# A nanobody against a cyanobacterial lipocalin domain

The target was a lipocalin/cytosolic fatty-acid binding domain-containing protein from the Cyanobacteriota/Melainabacteria group: MQFGLKTSLTFFAATVCLAMPPMFPVQAQSAVQSVPFVDLKLYTGSWYEIASFETMFQDRDCAGTSATYTLNPDGTIKVWNQCYVPTFNGYRLDRIEGRAWVAEPNSQARLKVSFFGPFEGDYWVLALDENYQYALVGAPNRNYLWVLSRDPVMSESVYQSLLDTARSQGFDVSRLRLTPSREQGLNQGSARANSQVR

The starting binder was a nanobody (VHH): QVQLQESGGGLVQPGGSLRLSCAASGFVDDIIQMRWYRQAPGEEREFVAFINVDTGTTNYADSVKGRFTISRDNGKNTLYLQMNSLKPEDTAVYFCVADPLESPDSWGQGTQVTVSS

Structure prediction before any mutation:
Amino acid sequence: MQFGLKTSLTFFAATVCLAMPPMFPVQAQSAVQSVPFVDLKLYTGSWYEIASFETMFQDRDCAGTSATYTLNPDGTIKVWNQCYVPTFNGYRLDRIEGRAWVAEPNSQARLKVSFFGPFEGDYWVLALDENYQYALVGAPNRNYLWVLSRDPVMSESVYQSLLDTARSQGFDVSRLRLTPSREQGLNQGSARANSQVR
Amino acid sequence: QVQLQESGGGLVQPGGSLRLSCAASGFVDDIIQMRWYRQAPGEEREFVAFINVDTGTTNYADSVKGRFTISRDNGKNTLYLQMNSLKPEDTAVYFCVADPLESPDSWGQGTQVTVSS
Repeated sequence: MQFGLKTSLTFFAATVCLAMPPMFPVQAQSAVQSVPFVDLKLYTGSWYEIASFETMFQDRDCAGTSATYTLNPDGTIKVWNQCYVPTFNGYRLDRIEGRAWVAEPNSQARLKVSFFGPFEGDYWVLALDENYQYALVGAPNRNYLWVLSRDPVMSESVYQSLLDTARSQGFDVSRLRLTPSREQGLNQGSARANSQVR
Repeated sequence: QVQLQESGGGLVQPGGSLRLSCAASGFVDDIIQMRWYRQAPGEEREFVAFINVDTGTTNYADSVKGRFTISRDNGKNTLYLQMNSLKPEDTAVYFCVADPLESPDSWGQGTQVTVSS
């Protein structure tokens, strides 16, 4: 978020009547809840991004976005993120290595993640099926959300179930953007090449 | 890049056994885990079994627990799925999957298993 909260919009308000919000009970927003337990040995391997909130550190044209997690001997996790960004000549492979570590040892469902420099992000597993095939991951401030799958294709029913969980946790799911598959992102380049055969 | 070749599929009677193999080649030193999936006609792909390469940790779908055993031959980079007490519901194309350290997973072409009833 850029700084410079420069604007105060209301100079005209000489009106003193009820600037206060309505006096009705404020429903406290519940804190984000992670799953009771994650076995990190089962959580390893490749995960495809099905959808996410847009972030400033990921190219908007990323396709086939994936993360691969490896459990290190010291108990930390190697993170290998990559995506394909279409270009005139094919694609650019964007990739970044990071690390993650458990912030809450009883559940192992709340992790910190770091890629470069002093940046640390929260990585909380909010939903995970019994077979470790689908996951919903977010931050406790609700500004980050990922829908992950072992299969690059996710059924509509599973997707909607994960969105229901995100809604129940107070996330604004209208911010989710579907991540194009690698084929979807790269086929735009192929379609242009094929049309030159005329 | 890891290449995967499944074998061992075929036709078997209910109650029978079958052993699937998946040979991995190419950059196999980077494989951190391997999996089996299956897909019956008109259905979504279904997780079957998982093994971590380094620890040997396994996991199974509920539908196959106690009947199927995933294992690996460390020296040959070959994944196995021993399938016992086969049922008509096990009829599917079975896929081998490998998860490399620093790239997305690789999928095999699949092998057909048919359990006739």

The target's site ran from helical Lys41 and Leu42, through the Thr44–Gly45 loop, to strands bearing Ser46, Tyr48, Thr70, Lys78 and Trp80. Loops around its Asn131 and Arg150 lay against the nanobody's framework side. Numbering is sequential along each chain, not by an antibody scheme.

All structures and binding outcomes here were computed, and none was tested by experiment. Each mutant was made from, and compared with, the best design so far, called the template.

## CDR1 and CDR3

The first replacement was Q33E, in CDR1, where Gln33 hydrogen-bonded to target Thr44 and lay against Gly45. The target was predicted to find this mutant a looser partner. No reliable pose emerged. Glutamate cannot donate a hydrogen bond as glutamine does, and its charge may have been unwelcome beside backbone carbonyls.

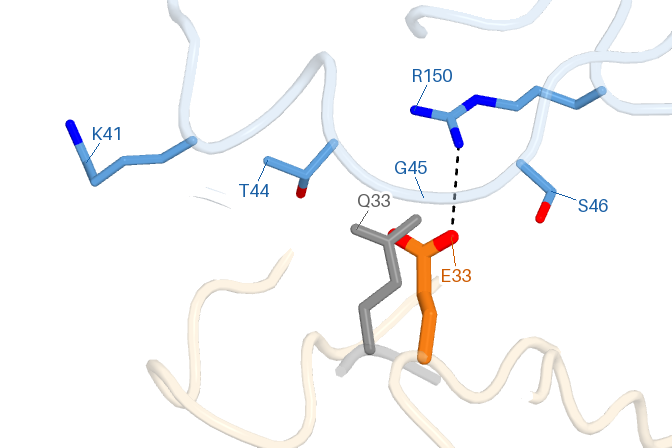
Q33E near target Thr44 and Gly45, with the old side chain gray, the new one orange and target residues blue. Each close-up shows one of several predicted models, with close polar atoms joined by dashes; the text follows the consensus of the predictions, so the two can differ.

I32M+P104S altered CDR1 Ile32, which touched target Thr70, and CDR3 Pro104, which rested on target Tyr48 and Gln82. Its predicted standing was below the template's. The complex could not be modelled with confidence; either replacement might have cost shape complementarity, since both introduced flexibility.

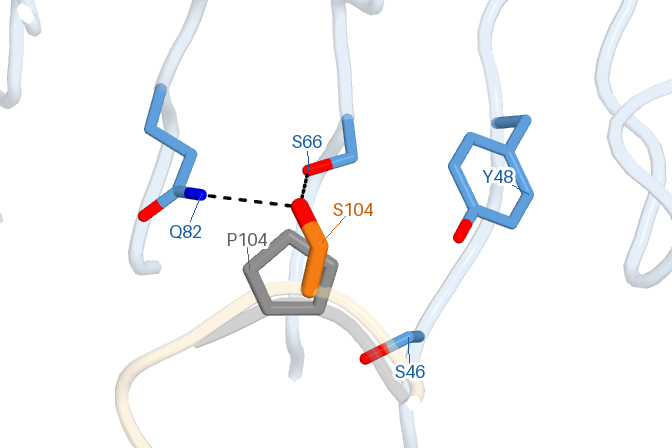
P104S near target Tyr48 and Gln82.

In E102R+S103D, the original Glu102 formed a salt bridge with target Lys78 and contacted Trp80, but sat near the like-charged Glu97. Ser103 bonded through its backbone to target Thr68. The computed verdict was essentially no change. Arg102 still lay on Trp80 and made a backbone hydrogen bond to target Arg95, while Asp103 only grazed the surface. Losing both an attraction and a repulsion may have evened out.

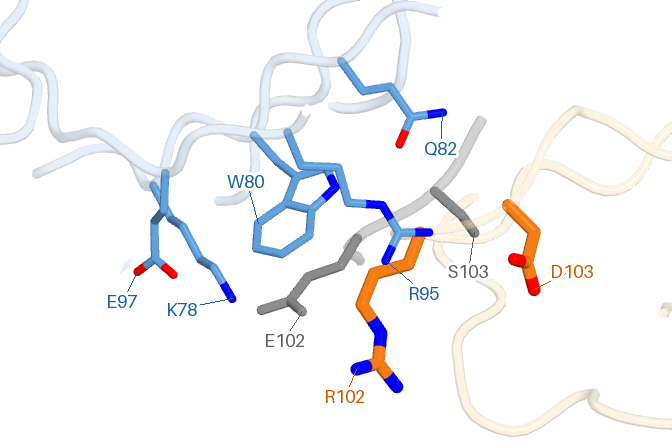
E102R+S103D near target Lys78, Trp80, Arg95 and Glu97.

L101E replaced a CDR3 leucine that leaned on target Thr70. It was predicted to be highly beneficial for binding and became the template. Glu101 kept the Thr70 contact and added a salt bridge to target Lys78. The likely reason was that glutamate's methylenes could still pack while its carboxylate paired with a charge that leucine left unused.

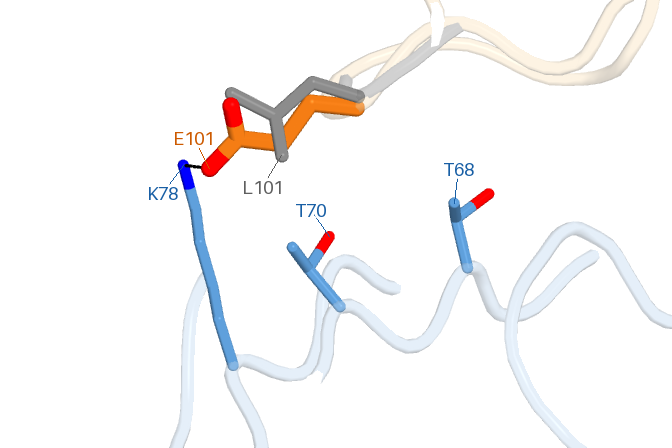
L101E near target Thr70 and Lys78.

## Around target residues 41 to 48

R35Y+N52Q changed CDR1 Arg35, which sat against the like-charged target Arg150, and CDR2 Asn52, which hydrogen-bonded to target Thr44 and the Lys41 backbone. With these swapped in, the nanobody ended up a much weaker predicted binder. It had no dependable pose. Glutamine may have overreached asparagine's partners, or tyrosine may have fitted poorly.

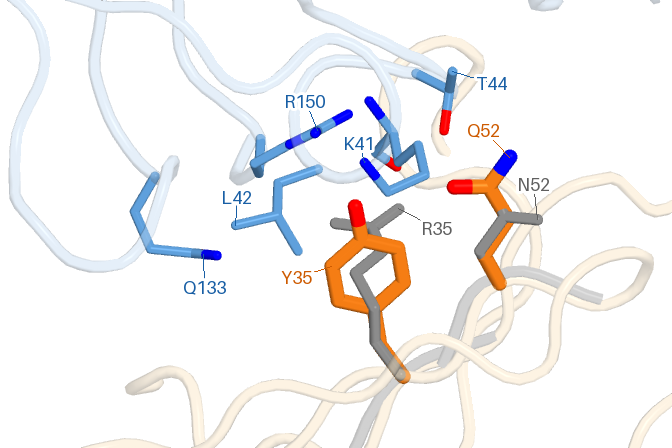
R35Y+N52Q laid onto the template's pose, near target Lys41, Thr44 and Arg150.

F50D+N52G removed Asn52 again, along with the CDR2 Phe50 ring that covered target Leu42. The computed call was strongly unfavorable. No convincing complex formed. A carboxylate is a poor neighbor for leucine, and glycine has no side chain for hydrogen bonding, so either could have been responsible.

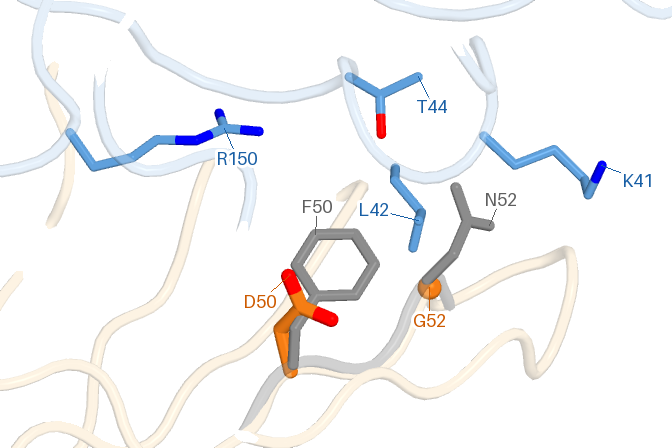
F50D+N52G laid onto the template's pose, near target Lys41, Leu42 and Thr44.

N52Y+D105Y paired another replacement of Asn52 with one at CDR3 Asp105, which hydrogen-bonded to target Ser46 and Tyr48. The model made this a far looser partner for the target. Its placement was uncertain, perhaps because the rings crowded sites occupied by short side chains. Every mutant lacking Asn52 had fared badly, though each carried a second replacement.

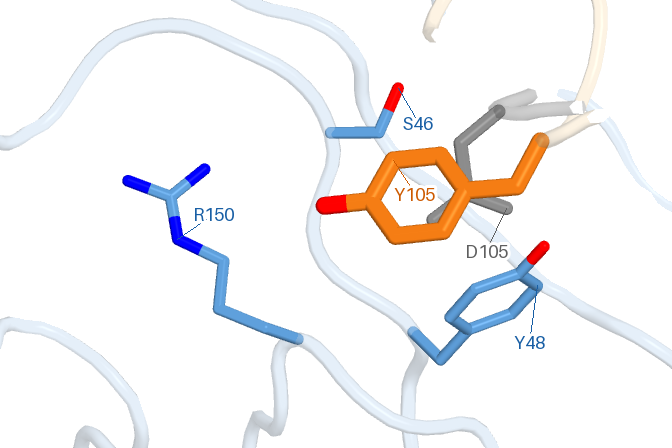
D105Y near target Ser46 and Tyr48.

Q33Y+D99K altered Gln33, at the target's Thr44–Gly45 loop, and CDR3 Asp99, which lay on target Gly45 and hydrogen-bonded to the Ser46 backbone. In the prediction it fell far short of the template. No pose was trustworthy. Lysine could not accept a backbone hydrogen bond as aspartate can, and tyrosine may have been too bulky for the loop.

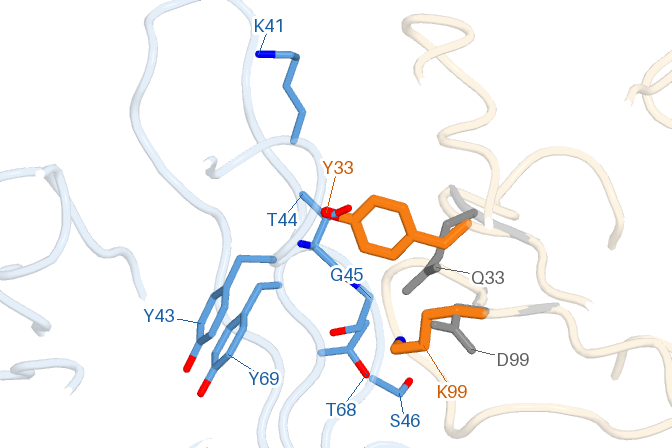
Q33Y+D99K laid onto the template's pose, near target Thr44, Gly45 and Ser46.

Q33M+S103D gave up Gln33's hydrogen bond to the target Thr44 backbone and changed Ser103, whose backbone bonded to target Thr68. The predicted verdict was improvement, and both replacements were carried forward. Met33 packed against Thr44, Asp103 formed a salt bridge with target Arg95, and binder Phe50 and Asn59 gained contacts with target residues 130 to 132. A slim, uncharged side chain plausibly suited position 33, but the credit could not be divided.

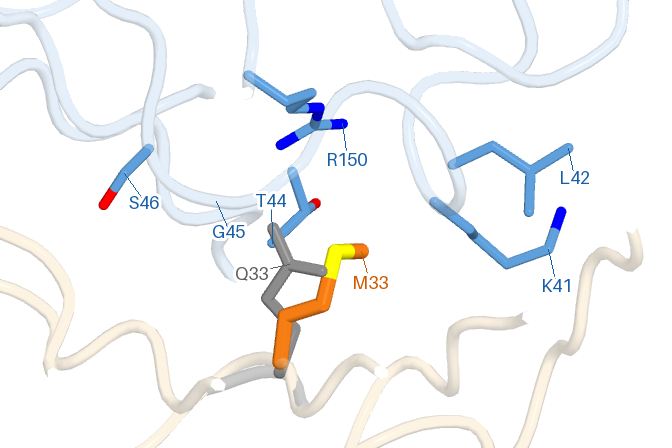
Q33M near target Thr44 and Gly45.

## The hydrophobic contacts of CDR1 and CDR2

I32Q+F50Y added polarity at Ile32, now touching target Thr44, Gly45 and Thr70, and at Phe50, now against target Leu42 and Tyr132. The pair was predicted to be highly detrimental. The mutant found no reliable pose, possibly because an amide or hydroxyl was buried without a partner.

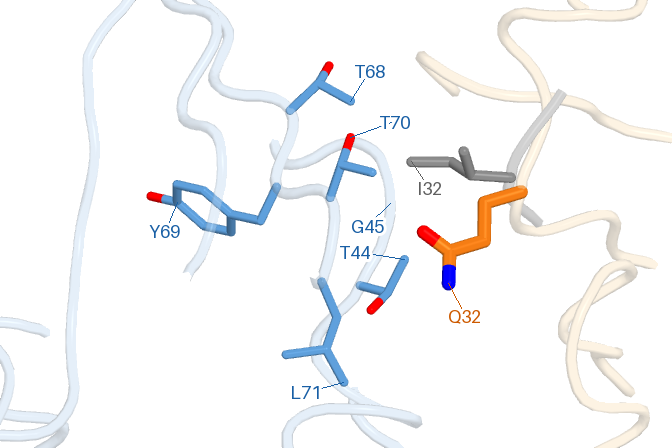
I32Q laid onto the template's pose, near target Thr44, Gly45 and Thr70.

M33F+F50L enlarged Met33, which rested on target Thr44, and shrank Phe50 over target Leu42 and Tyr132. The nanobody came out a much weaker binder in the calculation. Its pose was again unresolved. Both new residues were nonpolar, suggesting that shape mattered as well as hydrophobicity.

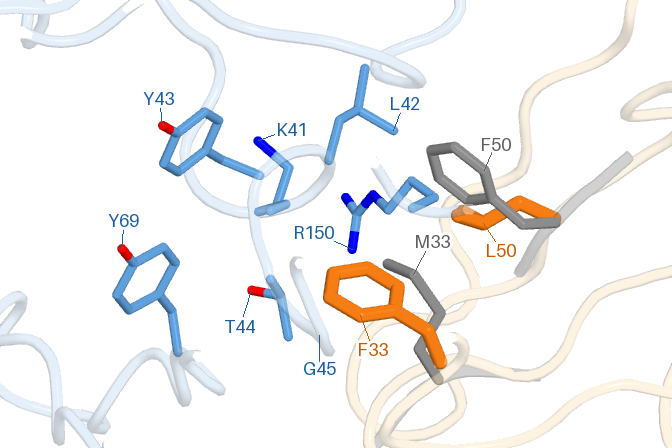
M33F+F50L laid onto the template's pose, near target Leu42, Thr44 and Gly45.

I32F+F50L made the same replacement of Phe50 and put a ring in place of Ile32, beside target Thr44, Gly45 and Thr70. The predicted effect was strongly unfavorable. Phe32 contacted target Thr68 instead of Thr70, and Leu50 scarcely reached Leu42. Binder Met33, Asn52 and Thr55 also lost contacts. Leucine was probably too small to stand in for the ring, although Phe32 may have disturbed the fit too.

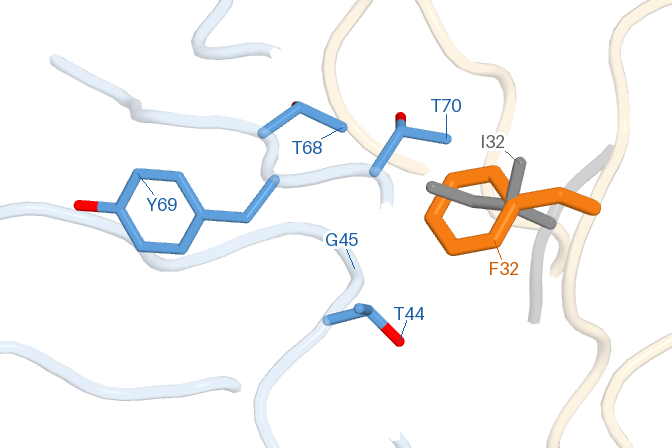
I32F near target Thr44, Gly45, Thr68 and Thr70.

## The flanks of the interface

T55S trimmed a methyl group from CDR2 Thr55, which touched target Lys41. The target was expected to find it an essentially unchanged partner, and the template stayed. Ser55 kept the contact, so the methyl apparently contributed little.

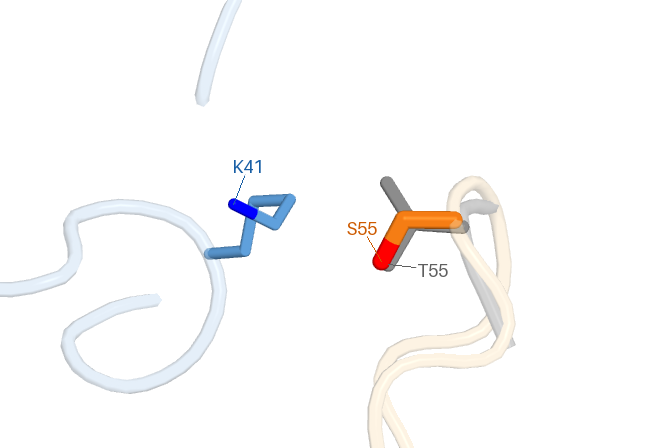
T55S beside target Lys41.

N59Y+E102Y replaced CDR2 Asn59, hydrogen-bonded to target Asn131 and the Glu130 backbone, and Glu102, salt-bridged to target Lys78. By prediction, it underperformed the template. Tyr59 reached Leu42 on the target but lost Asn131, while Tyr102 kept Trp80 and exchanged the salt bridge for a hydrogen bond. The new packing may not have repaid those polar losses.

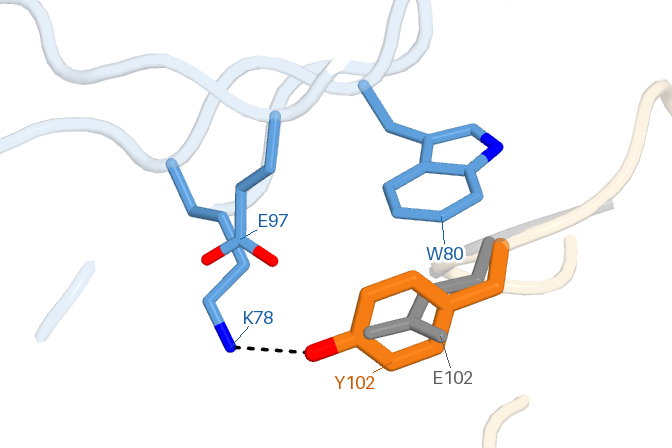
E102Y near target Lys78, Trp80 and Glu97.

R35K+T55I changed Arg35, by now only brushing target Arg150, and Thr55, against target Lys41. The computed verdict was severe impairment. Both new side chains kept similar contacts, but the pose shifted, and binder Met33, Tyr37 and Phe50 each lost packing. The local contacts did not explain the shift.

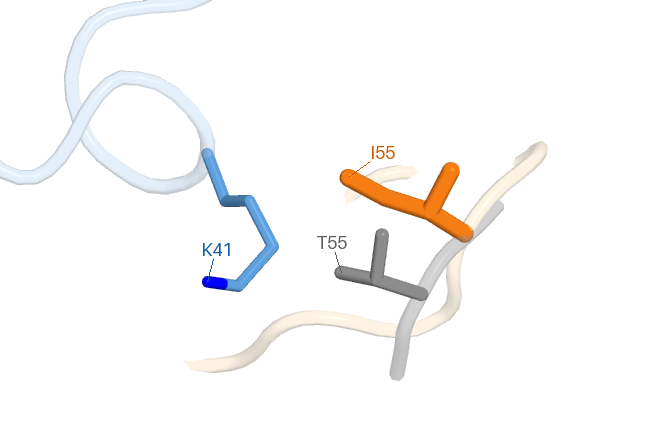
T55I beside target Lys41.

T57I+D105P altered CDR2 Thr57, on target Lys41 and Leu42, and Asp105, hydrogen-bonded to target Tyr48. The pair was predicted to benefit binding and entered the template. Ile57 lay along Lys41, and Pro105 packed on target Ser46 and Tyr48. Binder Pro104 reached target Tyr84, and framework Trp107 took over hydrogen bonding to Tyr48. Proline may have stiffened CDR3 in a useful shape, though neither replacement was tested alone.

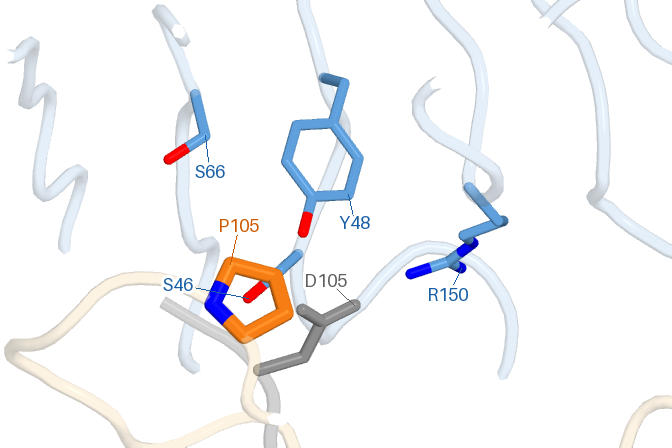
D105P near target Ser46 and Tyr48.

D30S+T55S involved CDR1 Asp30, which had no lasting target contact, and Thr55, now just skimming target Lys41. The mutant was modelled as binding about like the template and was not kept. Neither serine gained a contact, consistent with peripheral positions.

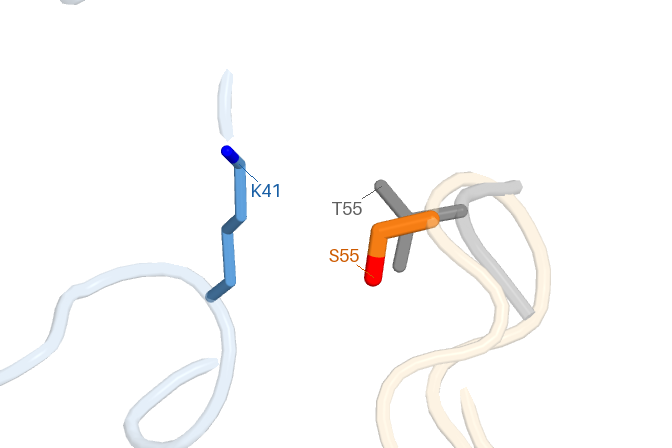
T55S near target Lys41.

R35H+N59A replaced Arg35, now hydrogen-bonded to the target Arg150 backbone, and Asn59, bonded to target Asn131. The computed call was strongly unfavorable. Neither new residue held a steady contact, and binder Tyr60 lost its backbone bond to Asn131. The shorter side chains probably could not reach their partners.

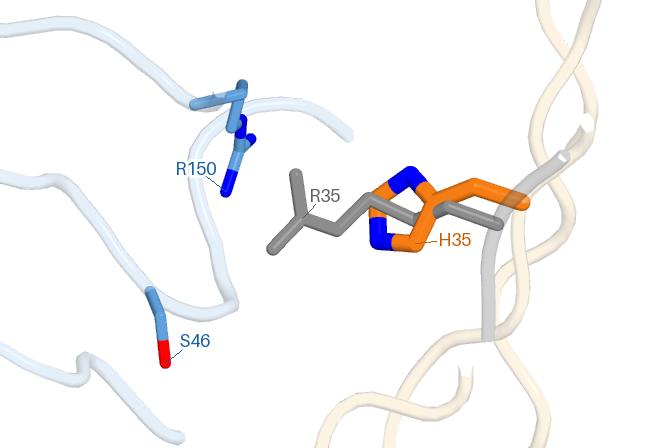
R35H near target Ser46 and Arg150.

## What the target favors

The best design carried Q33M+T57I+L101E+S103D+D105P, had a confidently modelled interface, and was predicted to bind far better than the start: QVQLQESGGGLVQPGGSLRLSCAASGFVDDIIMMRWYRQAPGEEREFVAFINVDTGITNYADSVKGRFTISRDNGKNTLYLQMNSLKPEDTAVYFCVADPEEDPPSWGQGTQVTVSS

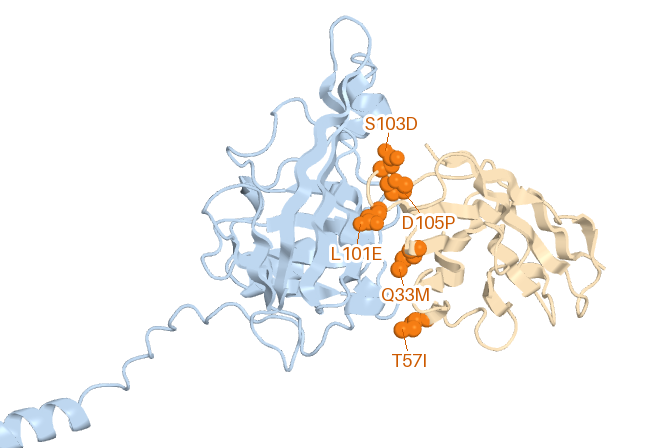
The final complex, with the target pale blue, the binder pale orange and side chains that differ from the start as orange spheres.

The clearest preference in the predictions was for an acidic side chain at binder position 101, packing on target Thr70 and pairing with Lys78 alongside binder Glu102. The predictions also favored nonpolar residues of the right shape: Ile32 and Met33 on the target's Thr44–Gly45 loop, Phe50 on its Leu42 and Tyr132, Ile57 on its Lys41, and Pro104 and Pro105 at its Tyr84 and Tyr48. Short polar residues supplied hydrogen bonds, with binder Asn52, Asn59 and Asp99 meeting target Thr44, Asn131 and Ser46, respectively. Arg35 appeared worth keeping despite the nearby target Arg150. Most of these preferences rested on paired replacements, and Asp103's salt bridge did not persist in the final model.

Framework Tyr37, Arg45, Phe47 and Trp107 contacted the target's Asn131–Gln133 and Asp151 loops but were never varied. Binder positions 30 and 55 tolerated serine. The predictions argued against glutamate at binder position 33 and, less directly, against aromatic rings at 32 or 33, a smaller or more polar residue at 50, a positive charge at 99, and the loss of either asparagine at 52 or 59.